Fitting a nanobody to a Streptomyces recombinase family protein

A surface that mixes charged and greasy groups poses two problems at once. Covering its nonpolar side chains releases water and is usually favorable, but covering its charges is costly unless they receive new partners. The site studied here, on a recombinase family protein from Streptomyces, was such a surface, with arginines and glutamates lying among leucines, prolines and aromatic rings on loops and helices.

The target, possibly a single domain of the protein, had this sequence: MASTQQDSQPAVPVRAVLYVCCERSLLRPALGAERAEEEGRAFAAERDITILETVTDPYGQPDPARRSGWQRVRELAHLGDIGMVIVRWPPSIAPEMPHDLRRRETSKLKEHGVDVRYSWAPPVAAGRPR

The starting binder was a nanobody with this sequence: EVQLVESGGGLVQAGGSLRLSCAASGFTFSYSTMGWYRQAPGKQRVVVASIEFDGSADYPDSVKGRFTISRDNAKNTVYLQMNSLKPEDTAVYYCAKAGGYGGTLTLHWGQGTQVTVSS

The predicted pose of the binder on its target:
Amino acid sequence: MASTQQDSQPAVPVRAVLYVCCERSLLRPALGAERAEEEGRAFAAERDITILETVTDPYGQPDPARRSGWQRVRELAHLGDIGMVIVRWPPSIAPEMPHDLRRRETSKLKEHGVDVRYSWAPPVAAGRPR
Amino acid sequence: EVQLVESGGGLVQAGGSLRLSCAASGFTFSYSTMGWYRQAPGKQRVVVASIEFDGSADYPDSVKGRFTISRDNAKNTVYLQMNSLKPEDTAVYYCAKAGGYGGTLTLHWGQGTQVTVSS
């Protein structure tokens, strides 16, 4: 008779902040933010990631350092409370232009051991298996 | 500089179909929320379709089921397929780009294309 399987010691769960900053939909202004939160929570649940806090900024300020919610994200990273920031996709942090603000912010987070993860990805092109 | 150029307008009989196109340049198209608005004579410009970067679409009840917005990121183009057209759909149709950086929704517009639906 086979004995019951013994699990290995579990890793410490990753603690994350879910950051939401989405462009307004033209008809329903909150739709993008609702989707981002829904997708971010699903992303975390699938990976056994604990979301400690959800932080939301209104869309419009291109520099994350000038957003109150992103300032909270930086504070959580500085305090050592999180190992991850979940955002829907790269423009939620900053536009691609100007001045590479996205890289600046992700590098600052990495200095505190905080990784950025994206909960949405564009569809894979047809005709290639993954 | 943001440029939006609408085309495909014209005269069509009630019950007919028309497809509008919007060629876009001067911005990262694949990141942008796009939409179609229309303005009838003497009326406010109003939204008739919205499409997000991920292809999610939304419509007011007045056109839902008859109009379909789509995007082709490879061609930097937004489309509006209009079916079962009615005389009340007669308007100038405008392509729009959302892109507010300042806490308010800022829209960029094309010059518009006339759609006329006759009985």
């Amino acid at each position: 008779m086979a004995s019951t399987q013994q699990d290995s010691q579990p890793a410490v769960p990753v603690r994350a902040v879910l950051y939401v900053c989405c462009e307004r939909s033209l008809l329903r202004p909150a739709l993008g933010a609702e989707r981002a939160e829904e997708e971010g929570r699903a992303f975390a649940a699938e990976r056994d990631i604990t979301i400690l806090e959800t932080v939301t900024d209104p869309y419009g300020q291109p520099d994350p350092a000038r957003r109150s919610g992103w300032q909270r994200v930086r504070e959580l990273a500085h305090l050592g409370d999180i190992g991850m920031v979940i955002v829907r996709w790269p423009p939620s942090i900053a536009p691609e232009m100007p001045h590479d603000l996205r890289r600046r912010e992700t590098s600052k987070l990495k200095e505190h051991g905080v990784d950025v993860r994206y909960s949405w990805a564009p569809p894979v092109a047809a005709g290639r298996p993954r | 500089e943001v440029q939006l150029v609408e085309s495909g307008g014209g005269l069509v009989q009630a019950g007919g179909s028309l497809r509008l196109s919007c060629a876009a340049s001067g911005f990262t198209f694949s990141y942008s929320t796009m939409g179609w608005y229309r303005q009838a004579p003497g009326k406010q410009r109003v939204v008739v379709a919205s499409i997000e970067f991920d292809g999610s679409a939304d419509y007011p009840d007045s056109v839902k089921g008859r109009f379909t917005i789509s995007r082709d990121n490879a061609k930097n183009t937004v489309y509006l397929q209009m079916n079962s057209l009615k005389p009340e759909d007669t308007a100038v149709y405008y392509c729009a780009k959302a892109g507010g950086y300042g806490g308010t929704l800022t829209l960029h517009w094309g010059q518009g294309t006339q759609v006329t639906v006759s009985s």

All structures and all effects on binding were computed, and none was measured. Each design was compared with the reference, the best design up to that point, which was at first the starting nanobody. Mutations were made only in the binder, either in its framework or in its binding loops, CDR1, CDR2 and CDR3. Numbering ran sequentially along each chain and followed no antibody scheme.

The first design, p.Gly100Phe in CDR3, came out behind in the prediction. The glycine had only grazed target Glu23 and Tyr59, and with phenylalanine the binder could not be placed reliably. Glycine allows backbone shapes that other residues resist, but the contacts did not show whether backbone strain or the ring itself was responsible.

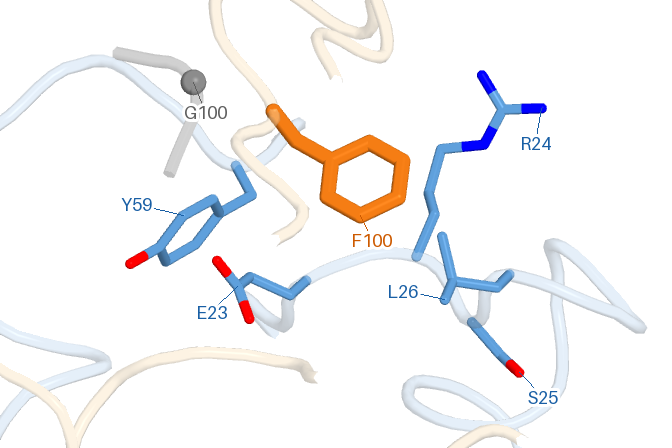
Binder mutation p.Gly100Phe, with the old residue in gray, the new side chain in orange, and target Glu23, Arg24, Ser25, Leu26 and Tyr59 in blue. Dashes in these pictures mark polar contacts in a single prediction; the text counts only contacts that most of the models share.

In CDR1, p.Thr33Lys brought a large predicted loss. The threonine had hydrogen-bonded to target Glu23 and rested against target Leu26, whereas the lysine design had no dependable bound arrangement. A positive charge near a glutamate can look attractive, but a long, flexible lysine probably could not reproduce the close fit of threonine's hydroxyl and methyl groups.

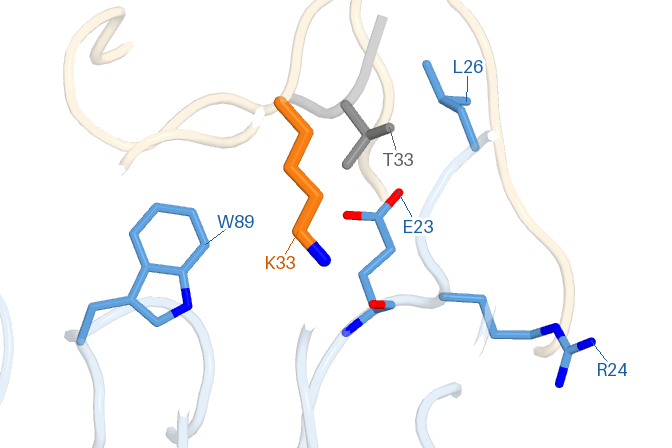
Binder mutation p.Thr33Lys beside target Glu23, Arg24, Leu26 and Trp89.

With p.Ser56Tyr in CDR2, the design came out far ahead in the prediction. Serine had hydrogen-bonded to target Arg35, while tyrosine lay against both that arginine and target Leu31. An aromatic ring can cover a leucine and the flat face of an arginine, which plausibly suited this helical patch. Elsewhere, binder Asp54 gained a salt bridge to target Arg35, and the backbone of binder Gly103 a hydrogen bond to target Arg24. Binder Tyr101 exchanged its packing against target Tyr59, Pro62 and Pro95 for a hydrogen bond to target Gln61. This design became the reference.

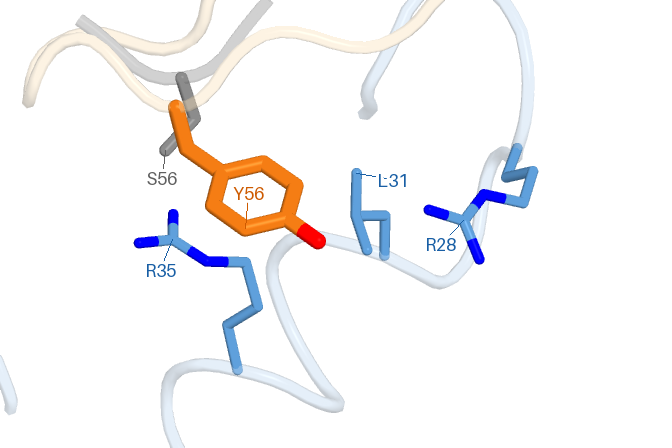
Binder mutation p.Ser56Tyr with target Arg28, Leu31 and Arg35.

The same substitution elsewhere in CDR2, p.Ser50Tyr, gave a large predicted loss. The serine had sat against target Leu26, and no trustworthy complex emerged with tyrosine. The target loop probably came too close here to leave room for a ring.

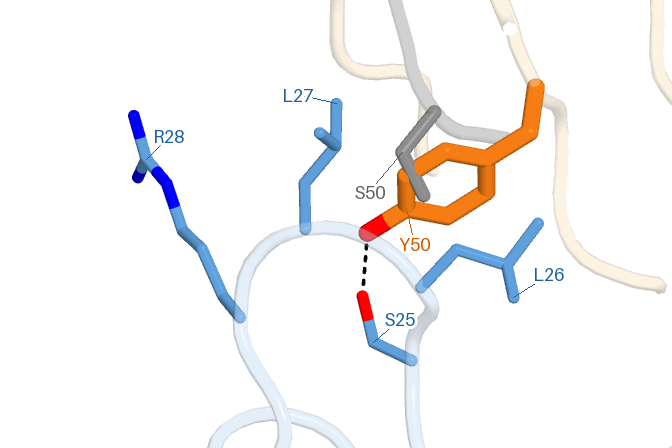
Binder mutation p.Ser50Tyr with target Ser25, Leu26, Leu27 and Arg28.

The pair p.Ser50Met + p.Gly103Tyr fell far behind in the prediction. In the reference, binder Ser50 had touched target Leu26, and Gly103 in CDR3 had hydrogen-bonded through its backbone to target Arg24. With both enlarged, the binder's placement became uncertain. Crowding was plausible at either position, and their effects could not be separated.

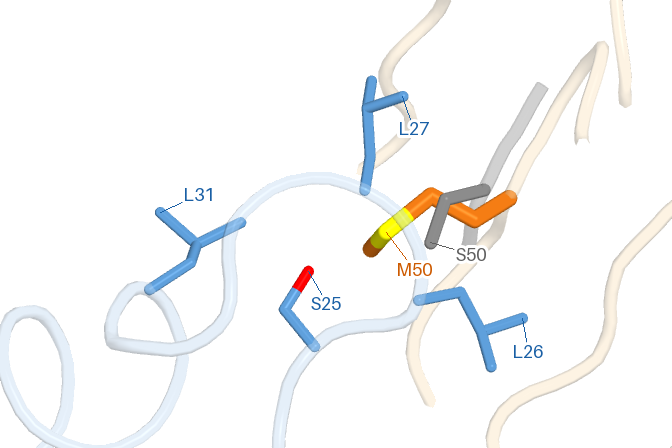
Binder mutation p.Ser50Met with target Ser25, Leu26, Leu27 and Leu31.

A charge reversal in CDR2, p.Asp54Arg, produced a large predicted loss. The aspartate had formed a salt bridge with target Arg35 and touched target Trp120, although it also lay near the like charge of target Glu39. Arginine might have paired with that glutamate, yet no reliable complex was obtained. The pairing with Arg35 seemed to matter more than relief from the nearby acid.

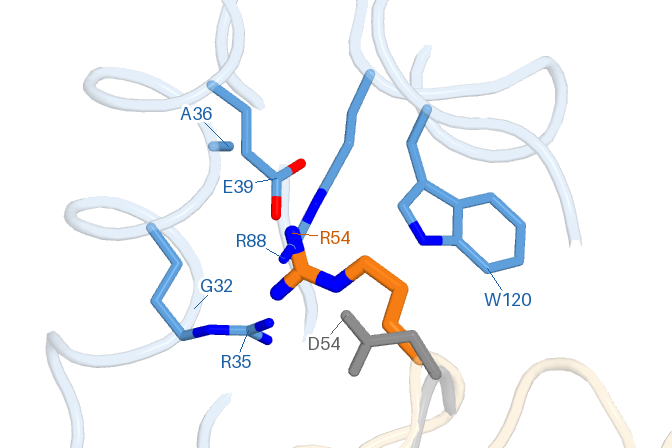
Binder mutation p.Asp54Arg, laid onto the earlier design's pose, with target Arg35, Glu39, Arg88 and Trp120.

The design carrying p.Ser50Leu came out far behind in the prediction. Serine's contact with target Leu26 might have suggested a leucine partner, but the mutant found no well-defined position on the target. Tyrosine and leucine had now each been costly alone, and methionine as part of a pair, which pointed to a size limit at binder position 50.

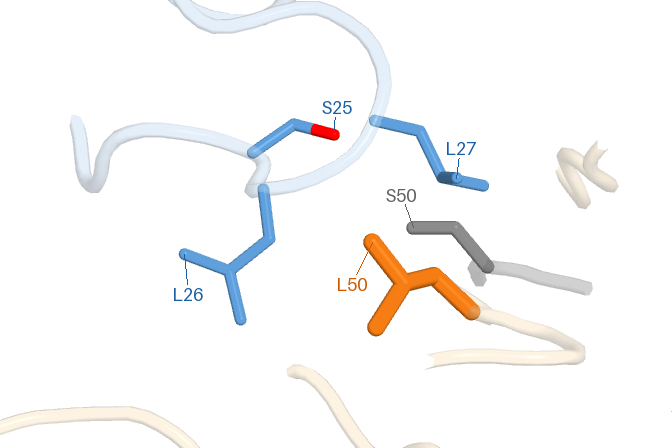
Binder mutation p.Ser50Leu with target Ser25, Leu26 and Leu27.

For p.Glu52Val in CDR2, the result was a large predicted loss. Glutamate had made a salt bridge with target Arg35, whereas valine simply leaned on target Ser25. Binder Tyr101 also lost its hydrogen bond to target Gln61. New packing of binder Tyr37 against target Leu26 and a hydrogen bond from binder Tyr56 to target Arg28 did not compensate. The likely cost was taking a countercharge away from an arginine within the interface.

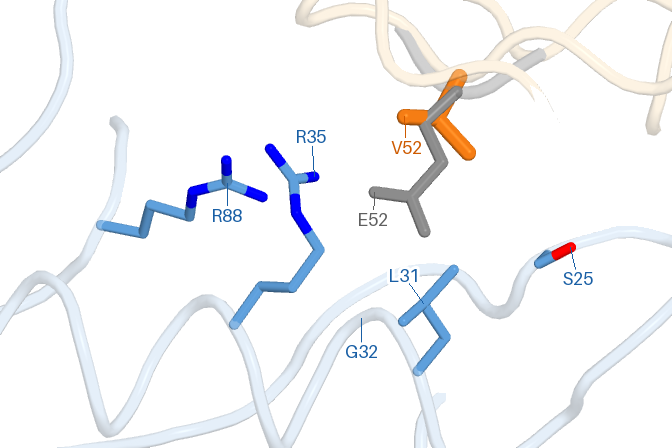
Binder mutation p.Glu52Val with target Ser25, Leu31, Gly32, Arg35 and Arg88.

In CDR3, p.Thr104Glu came out about level in the prediction and was not carried forward. The threonine had only brushed target Arg24, and the glutamate made no lasting contact with the target. An acid merely in the neighborhood of an arginine apparently added little.

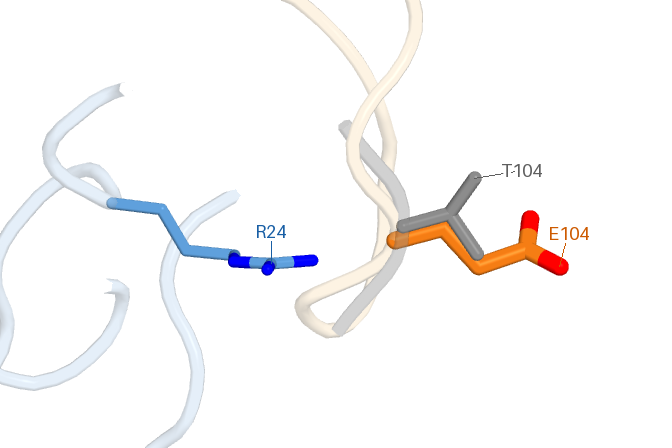
Binder mutation p.Thr104Glu with target Arg24.

Back in CDR1, p.Thr33Asp gave a predicted loss. Threonine had hydrogen-bonded to target Glu23 through both backbone and side chain and had contacted target Leu26. Aspartate kept none of this and set a negative charge beside Glu23, probably turning attraction into repulsion. Binder Val47 also lost contact with target Leu27, and binder Gly103 its bond to target Arg24. Binder Tyr101 shifted from target Gln61 to Tyr59, Pro62 and the backbone of Pro91. Neither charge tried at position 33 had matched the neutral threonine.

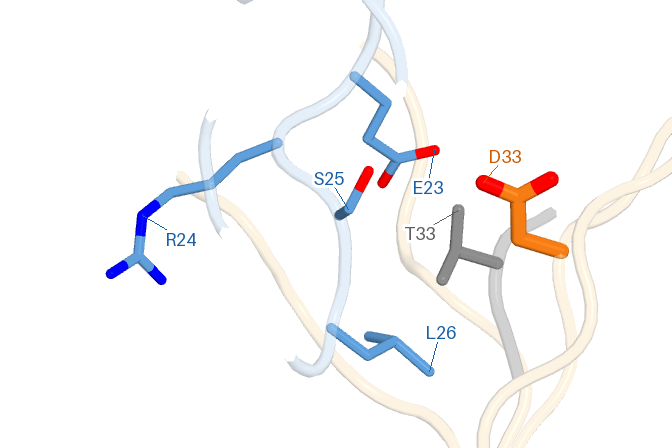
Binder mutation p.Thr33Asp with target Glu23, Arg24, Ser25 and Leu26.

Two conservative CDR2 mutations, p.Phe53Tyr + p.Asp58Glu, together yielded a predicted gain. The ring at position 53 stayed against target Trp89 and Trp120, and its packing against target Arg88 gave way to a hydrogen bond. The longer acid at position 58 kept the salt bridge to target Arg28 and the contact with target Leu27 while also reaching target Leu31. Binder Tyr31 gained contact with target Pro95 and a hydrogen bond to target Arg102, and binder Asp54 no longer lay close to target Glu39. Binder Pro60 and Tyr101 let go of target Leu27 and Gln61, respectively. Both mutations seemed to extend an existing fit, though neither could be credited alone. The pair joined Tyr56 in the new reference.

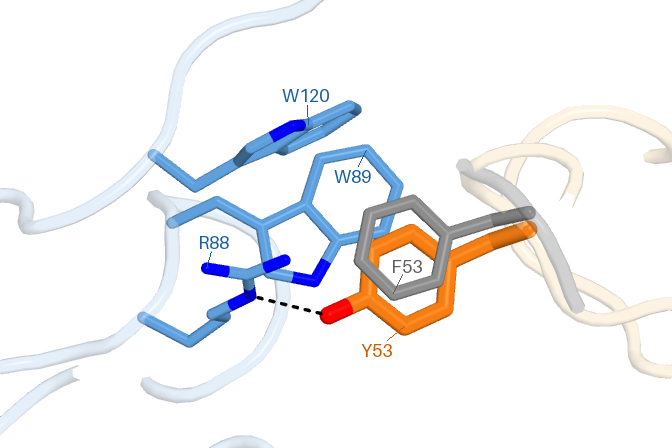
Binder mutation p.Phe53Tyr with target Arg88, Trp89 and Trp120.

With p.Ser30Phe in CDR1, the design came out behind in the prediction. Serine had scarcely reached target Trp89, while phenylalanine lay against target Trp89, Trp120 and Pro122. However, the neighboring binder Tyr31 lost its contact with target Pro95 and its hydrogen bond to target Arg102. The added ring may have disturbed more useful interactions than it created.

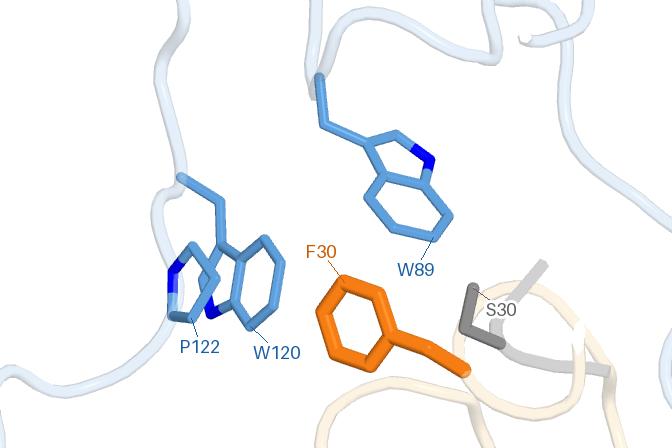
Binder mutation p.Ser30Phe with target Trp89, Trp120 and Pro122.

The CDR3 mutation p.Gly100Glu came out ahead in the prediction. Where glycine had made only glancing contact with target Tyr59 and Gly60, glutamate formed a salt bridge with target Arg24, hydrogen-bonded to its backbone, and rested against both Arg24 and Tyr59. These interactions apparently outweighed the like charge of nearby target Glu23. Meanwhile, a hydrogen bond to target Ser25 passed from binder Glu52 to binder Glu58. Position 100 could therefore accept a side chain, although phenylalanine had been tried in a different background. Glu100 was carried into the reference.

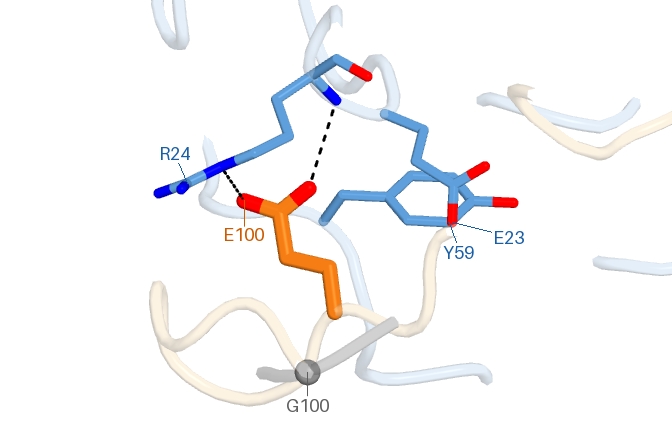
Binder mutation p.Gly100Glu with target Glu23, Arg24 and Tyr59.

Replacing two acids, p.Glu52Met + p.Glu100Tyr, led to a predicted loss. Methionine touched target Gly32 in place of the salt bridge to target Arg35. Tyrosine lay against target Glu23, Arg24, Tyr59 and Gly60 and kept the hydrogen bond to the Arg24 backbone, but could not form the salt bridge. Binder Ser50 lost a hydrogen bond to target Ser25, and binder Ala98 and Leu105 lost contact with target Glu23 and Arg24, respectively. Neutral packing seemed a poor substitute for charge pairing, although each mutation's share remained unknown.

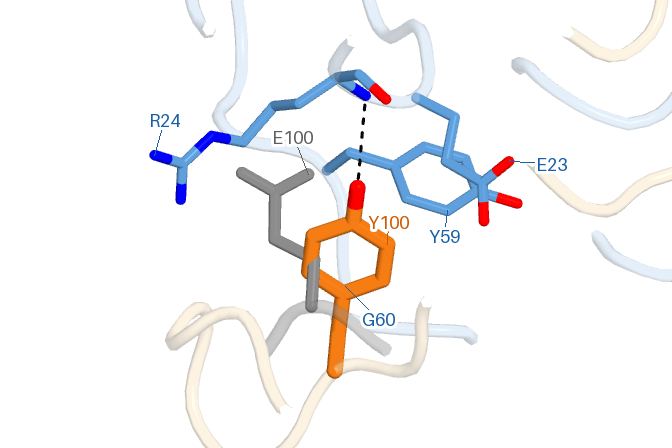
Binder mutation p.Glu100Tyr with target Glu23, Arg24, Tyr59 and Gly60.

The combination p.Asp54Gly + p.Gly99Asp landed far behind in the prediction. Binder Asp54 had formed salt bridges with target Arg35 and Arg88 and touched target Trp120, while binder Gly99 had just skimmed target Glu23. The mutant could not be positioned with confidence. Removing an acid from the arginines, adding one near a glutamate, or both could have been responsible.

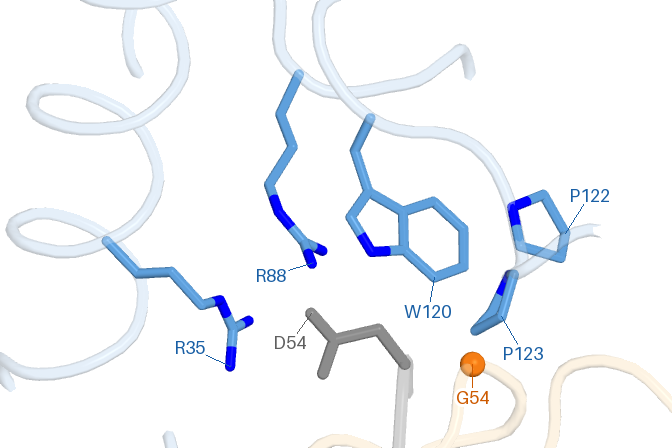
Binder mutation p.Asp54Gly with target Arg35, Arg88, Trp120, Pro122 and Pro123.

The best design overall carried p.Phe53Tyr + p.Ser56Tyr + p.Asp58Glu + p.Gly100Glu. It showed a large predicted gain over the starting nanobody, and its interface was modelled with confidence.

Its sequence was: EVQLVESGGGLVQAGGSLRLSCAASGFTFSYSTMGWYRQAPGKQRVVVASIEYDGYAEYPDSVKGRFTISRDNAKNTVYLQMNSLKPEDTAVYYCAKAGEYGGTLTLHWGQGTQVTVSS

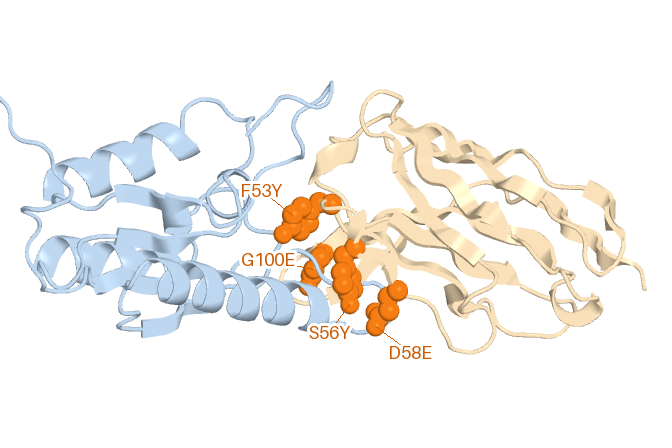
The whole final complex, with the target in pale blue, the binder in pale orange, and the side chains that differ from the start as orange spheres.

The predictions favored a binder that met the target's arginines with well-placed acids: binder Glu52 and Asp54 at target Arg35, Asp54 also at target Arg88, Glu58 at target Arg28, and Glu100 at target Arg24. They favored tyrosines where nonpolar and polar groups adjoined, with binder Tyr56 over target Leu31 and Arg35, and binder Tyr53 against target Trp89, Trp120 and Arg88. Binder Tyr31, which was never varied, covered target Pro91 and Pro95. Against the target loop from Glu23 to Leu26, the preference was for small hydroxyl-bearing side chains, Thr33 and Ser50 of the binder.

The changes to avoid, by the same predictions, were bulk at binder position 50, either charge at 33, loss of the acids at 52 and 54, and phenylalanine at 30 or 100. Larger side chains tended to be favored where they reached a chemically suitable partner and left the existing salt bridges and the snug fit around the target loop intact.